# Mutating a helical minibinder against a nucleotidyl transferase domain

The surface covered by the binder was a largely hydrophobic stretch of strands, bordered by loops and helices, with charged side chains at its edges. It belongs to a polymerase nucleotidyl transferase domain-containing protein from the TACK group of archaea. The 73-residue minibinder met it mainly with helices 1 and 3.

Target sequence: MTSSITVESVILFDSYARNQHGEWSDIDVLVISDKFENMNILERFRLMMEYKVGKIQAFAYTYRELVSMVKKGNPLALSALIEGKPLFLSSRVKRLIERAKQNYYRIGRTWHSK

Starting binder: SLLAAVVIALKIMLRLNGSEEELDEVFSEEDAREFLKKWKNAKSEDERDRVFDSFLELLGRRVERLAERRAQQ

Structure prediction before any mutation:
């Protein structure tokens, strides 16, 4: 295997986590890369804050962290994976999206397991 | 605001994969102008969604090609 793409997936989504008043809220960015395994939480936060513009935020996770978030029903992960618009996706993130859609559904702002 | 989110996503991706100076290769000012023209000219919400989805697909393909090229270096 030669070198692989460093950033595995990027997804634009509405997080709903920031309490918006019934309209399209801020669009946020989910970035998936195993490069984040070498960054502690503060390093990731500082890097993402370099790119913050207005209300737009970026959220950085590894693939394995994303899998765990889906298993726990994390709303940010579910909103991004199920309702987000991908810029590009790896094969394994595509499969994770399909798994999430099979296992969860939303009523209002709350996600429920099937 | 959608265009701003796309630019932020691309900048982060290029920072992690190499250099932000490759941004113009993936997403130029001409690309932005063409997208905004199509977006403004869309006659329905459904057409606007298709315009945006096509735009994301185009940018995603360019990112993939750039990443493949850098992996060969």
């Amino acid at each position: 295997m030669t070198s692989s793409i460093t950033v595995e997936s990027v997804i634009l989504f509405d997080s709903y986590a920031r309490n918006q008043h019934g309209e399209w809220s801020d669009i946020d960015v989910l970035v998936i890369s195993d490069k984040f395994e070498n960054m502690n939480i503060l390093e990731r936060f500082r890097l993402m804050m370099e790119y913050k513009v207005g209300k737009i935020q970026a959220f950085a996770y590894t693939y394995r962290e994303l899998v765990s978030m889906v298993k726990k029903g994390n709303p940010l992960a579910l909103s991004a994976l199920i309702e987000g618009k991908p810029l590009f996706l790896s094969s394994r993130v595509k499969r994770l999206i399909e798994r999430a859609k099979q296992n969860y559904y939303r009523i209002g702002r709350t996600w429920h397991s099937k | 605001s959608l265009l701003a989110a796309v630019v932020i996503a691309l900048k982060i991706m290029l920072r992690l994969n190499g250099s932000e100076e490759e941004l113009d290769e993936v997403f130029s000012e001409e690309d932005a102008r063409e997208f905004l023209k199509k977006w403004k000219n869309a006659k329905s919400e459904d057409e606007r969604d298709r315009v945006f989805d096509s735009f994301l697909e185009l940018l995603g393909r360019r990112v993939e090609r750039l990443a493949e090229r850098r992996a060969q270096q």

Every structure and binding outcome here came from computation, and none from measurement. Each candidate carried a pair of binder mutations and was compared with the incumbent, the best design up to that point.

## Candidate 1: S1W and G60M

Binder S1 only grazed target I56, as binder G60 did target L87. Enlarging both was computed to be strongly unfavorable, and the starting design remained the incumbent. No reliable pose emerged, so a light contact may not have meant room for a large side chain.

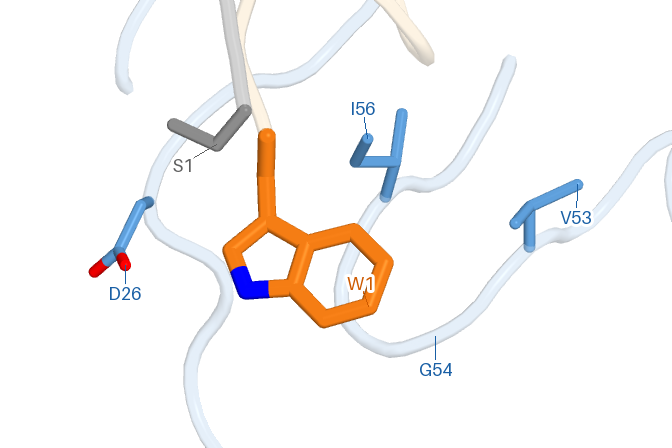
S1W beside target V53 and I56, with the old side chain gray, the new one orange and target residues blue. Here and below, any dashes link polar atoms that lie close in one sampled model; a bond that most other predictions lack is treated as absent in the text.

## Candidate 2: A9K and I12M

In helix 1, A9 lay against target V29, and I12 against target V31, M48 and Y51. The candidate came out far behind in the prediction, with no dependable placement. Lysine may have brought charge into a nonpolar site, or flexible methionine may have fitted less snugly than isoleucine.

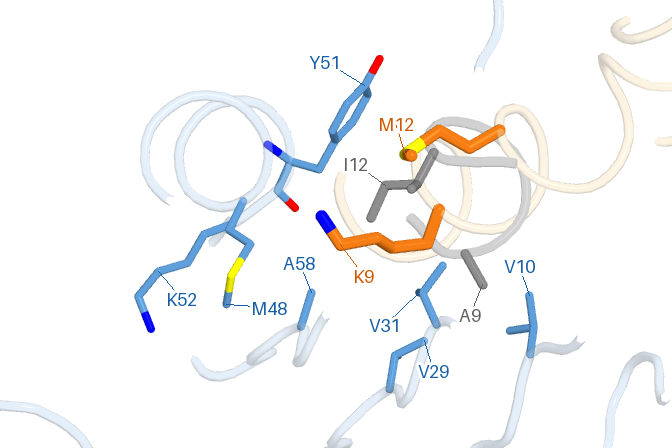
A9K and I12M near target V29, V31, M48 and Y51.

## Candidate 3: A9Y and L16Y

Tyrosines replaced A9, over target V29, and L16, which touched target V7, K35 and F36. The computed effect was highly unfavorable. The binding geometry became uncertain, perhaps because the rings crowded sites shaped for smaller side chains.

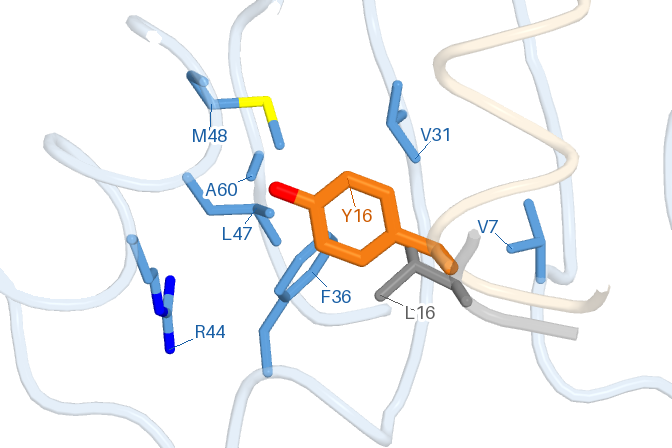
L16Y, overlaid on the incumbent's pose, near target V7, F36 and L47.

## Candidate 4: I8T and I12N

I8 rested on target Y51, V53 and I56, next to I12 on target V31, M48 and Y51. This pair fell far behind in the prediction and had no credible pose. Polar replacements probably gave up hydrophobic burial along the face of helix 1.

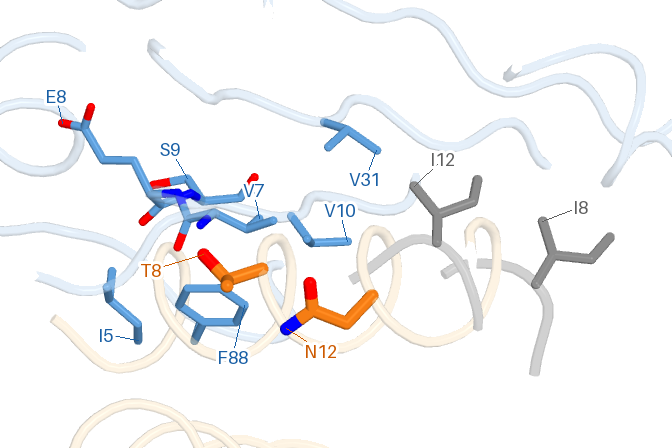
I12N and I8T, overlaid on the incumbent's pose, with target V7, V10 and V31.

## Candidate 5: A4W and L56Q

A4 brushed target I56, while binder L56 leaned on target K85. The mutations were computed to be very unfavorable, leaving the complex poorly defined. Tryptophan may have been too large, or glutamine a poor substitute for leucine's nonpolar surface.

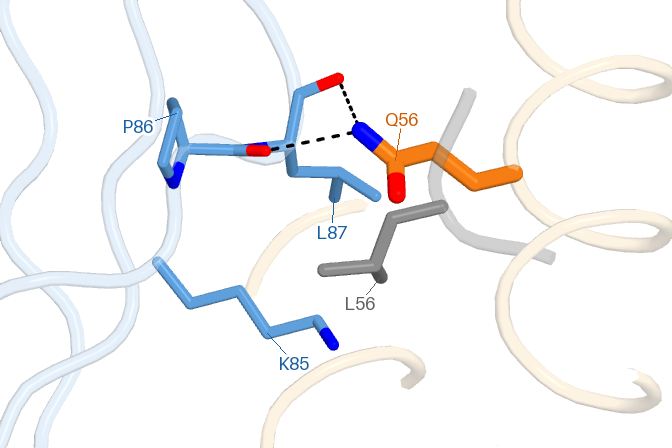
L56Q beside target K85, P86 and L87.

## Candidate 6: M13R and A71Y

M13 nestled among target V7, V10 and L87, and A71 touched target S3. The prediction put this candidate far behind. Without a trustworthy pose the cause stayed open, although burying arginine among aliphatic residues would be costly.

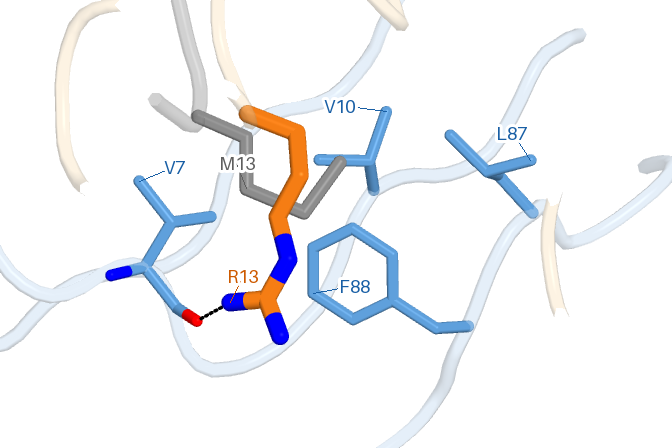
M13R among target V7, V10, L87 and F88.

## Candidate 7: A5I and E20F

A5 sat against target I27 and I56, and E20 both contacted and hydrogen-bonded to target Y51. The changes were computed to be strongly unfavorable, and the binder could not be placed with confidence. Phenylalanine could not make glutamate's hydrogen bond, and isoleucine may have overfilled the alanine site.

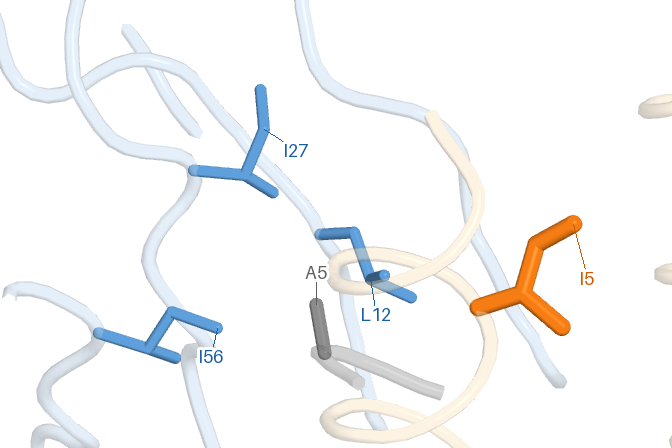
A5I, overlaid on the incumbent's pose, near target L12, I27 and I56.

## Candidate 8: A5E and V63F

Glutamate replaced A5, over target I27 and I56, and phenylalanine replaced V63, which had no consistent target contact. The candidate came out far behind in the prediction. Its pose was unresolved, plausibly because a longer, charged side chain now faced the target's isoleucines.

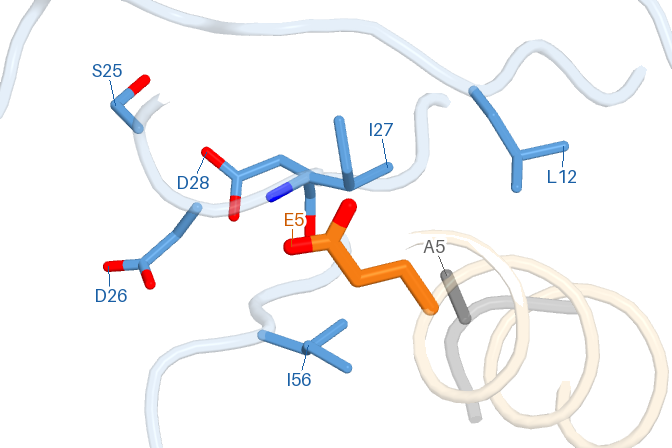
A5E, overlaid on the incumbent's pose, near target D26, I27, D28 and I56.

## Candidate 9: A9F and R15E

A9 contacted target V29, while R15 formed a salt bridge with target E50 and lay against target Y51, hydrogen-bonding to it. The computed outcome was very unfavorable, with no convincing pose. Charge reversal could have turned the salt bridge into repulsion, and position 9 had again received a bulky residue.

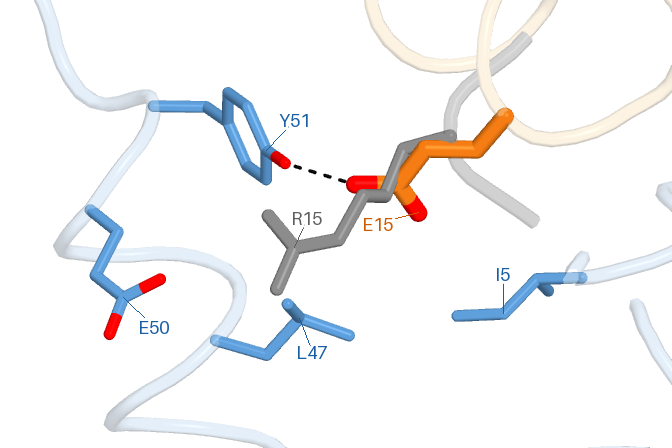
R15E near target L47, E50 and Y51.

## Candidate 10: A5L and L16F

Both sites stayed hydrophobic: position 5, facing target I27 and I56, and position 16, facing target V7, K35 and F36. In the prediction, the pair landed far behind. No reliable arrangement was found, suggesting that size and shape mattered as well as hydrophobicity.

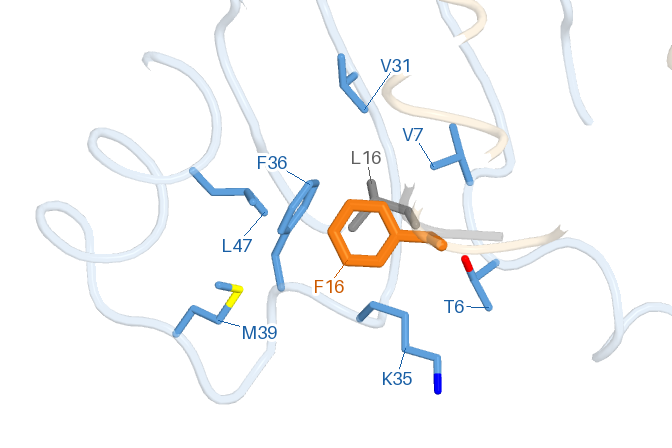
L16F near target V7, K35 and F36.

## Candidate 11: L56W and G60V

In helix 3, L56 touched target K85, and G60 just reached target L87. These mutations were computed to be unfavorable, though less severely than the preceding pairs. The pose was again uncertain, and the added bulk may have held the helix off the target strand.

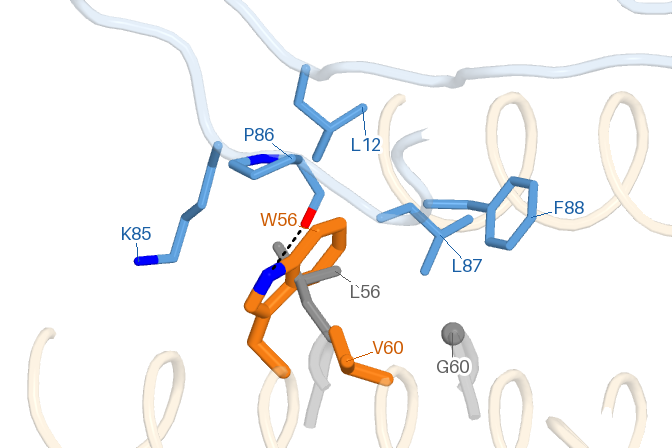
L56W and G60V beside target K85, L87 and F88.

## Candidate 12: A5F and D53Y

A5 met target I27 and I56, and D53 made a salt bridge with target K85. The candidate came out far behind in the prediction, lacking a dependable pose. Crowding at position 5, loss of the charge pair, or both could have been responsible.

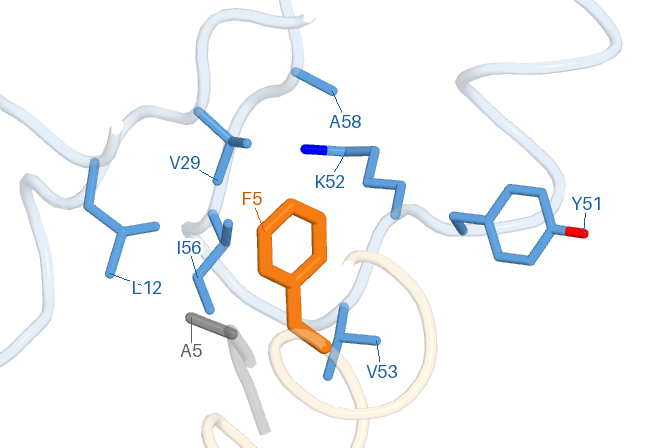
A5F near target L12, V53 and I56.

## Candidate 13: M13L and F52L

M13 contacted target V7, V10 and L87, and F52 rested on target K85. The two leucines were computed to be favorable, and this candidate replaced the starting design as the incumbent. L13 touched target V7, V10 and F88, while L52 kept the contact with target K85. Leucine may have filled the site at position 13 with less flexibility than methionine, but neither mutation was tested alone.

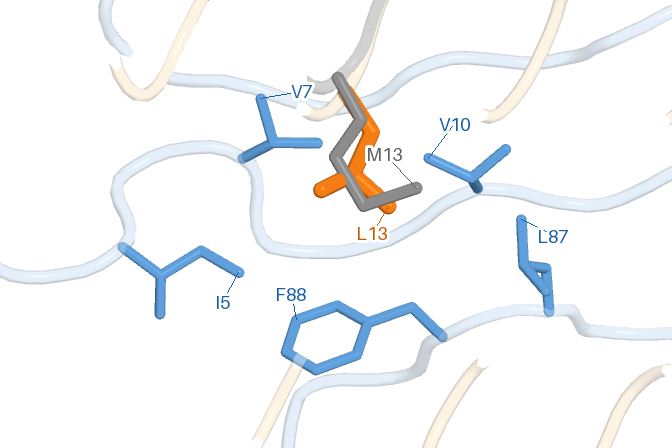
M13L among target V7, V10, L87 and F88.

## Candidate 14: K11R and E64R

K11 lay on target Y51, and E64 on target F88. This pair came out ahead in the prediction and was carried forward. The arginines kept the same partners, so the contacts did not explain the gain. One possibility is that their flat, cationic ends suited the aromatic rings.

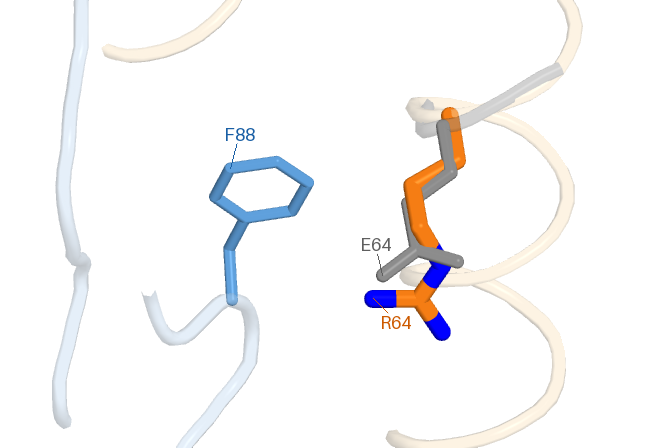
E64R beside target F88.

## Candidate 15: A4V and E45L

A4 made only glancing contact with target I56, and E45 sat near the like charge of target E23. The computed effect was favorable, giving a new incumbent. V4 now packed against target V53 and I56, and L45 against target H21. Hydrogen bonds also appeared from the binder's L16 backbone to target K35, and from binder N17 to the target V7 backbone. Modest extra packing and relief of repulsion may both have helped.

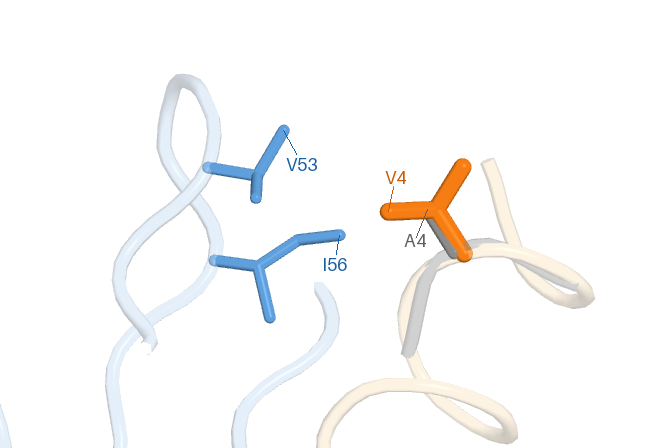
A4V beside target V53 and I56.

## Candidate 16: D53Y and R64V

D53 lay against target K85 and formed a salt bridge with it, while R64 covered target F88. The prediction placed this candidate far behind, and it was discarded. Y53 found no lasting partner, and V64 only skimmed target I5 and F88. Also lost were binder D49's salt bridge to target K85, binder L45's contact with target H21, and binder N17's hydrogen bond to the target V7 backbone. Helix 3 had probably lost its anchoring, with effects reaching helix 1.

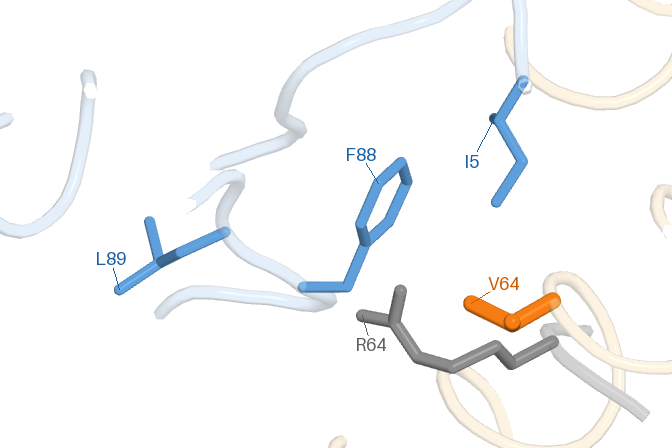
R64V near target I5, F88 and L89.

## Candidate 17: A5S and L13E

A5 faced target I27 and I56, and L13 in this incumbent touched target V7, V10, L87 and F88. The pair was computed to be highly unfavorable and was dropped. No credible pose remained. As with arginine earlier, a charge at position 13 was a likely cause, although serine's polarity may have contributed.

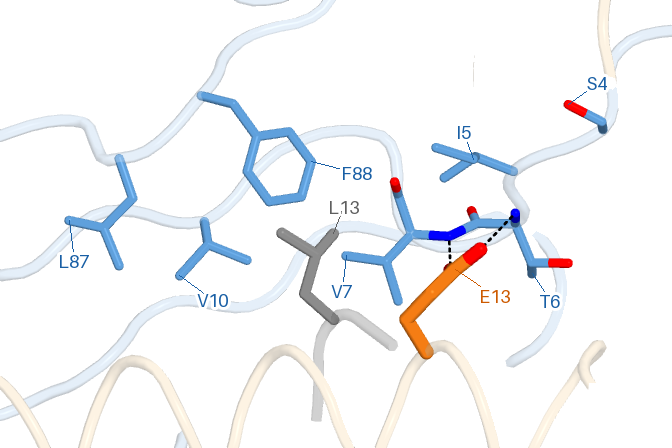
L13E among target V7, V10, L87 and F88.

## Candidate 18: I8V and G60S

I8 packed against target Y51, V53 and I56, while G60 lightly touched target L87 and F88. The candidate came out behind in the prediction, and the incumbent stood. V8 retained isoleucine's partners, and S60 hydrogen-bonded to the target L87 backbone. However, the hydrogen bonds from the binder's L16 backbone to target K35 and from binder E20 to target Y51 disappeared. A small shift of the binder may have cost more than the new bond repaid.

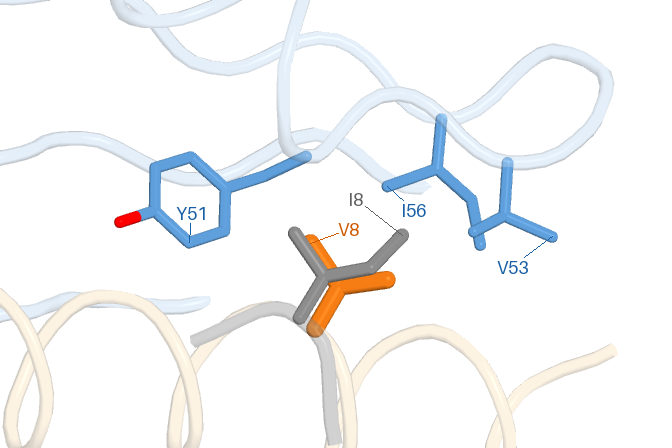
I8V beside target Y51, V53 and I56.

## The final design

Candidate 15 was the best overall, carrying A4V, K11R, M13L, E45L, F52L and E64R. It came out far ahead of the start in the prediction, with a confidently modelled interface.

Final binder: SLLVAVVIALRILLRLNGSEEELDEVFSEEDAREFLKKWKNAKSLDERDRVLDSFLELLGRRVRRLAERRAQQ

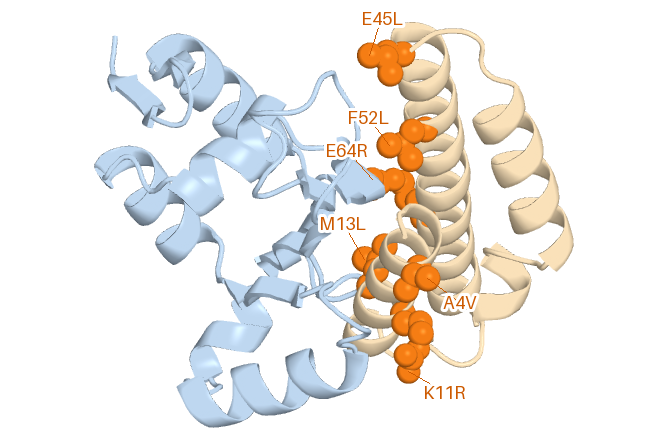
The final complex, with the target pale blue, the binder pale orange and side chains that differ from the start shown as orange spheres.

## What this target wants from a binder

Because mutations came in pairs, preferences at single positions remained inferences. The predictions favored a closely fitted aliphatic face on helix 1. Alanine suited positions 5 and 9, over target I27, I56 and V29, and valine suited position 4. Isoleucines at 8 and 12 flanked target Y51, and leucines at 13 and 16 covered the patch around target V7.

Around that core, the favored design had matched polar partners: binder R15 with target E50, binder R11 and E20 with target Y51, and binder N17 with the backbone of target T6 and V7. On helix 3, it placed aspartates 49 and 53 at target K85, arginine 64 on target F88, and leucines 45, 52 and 56 against target H21, W24 and L87, respectively.

The predictions disfavored pairs that enlarged binder positions 5, 9 or 60, put aromatic rings at 16, brought polarity or charge into the hydrophobic face, or removed the salt bridges to target E50 and K85.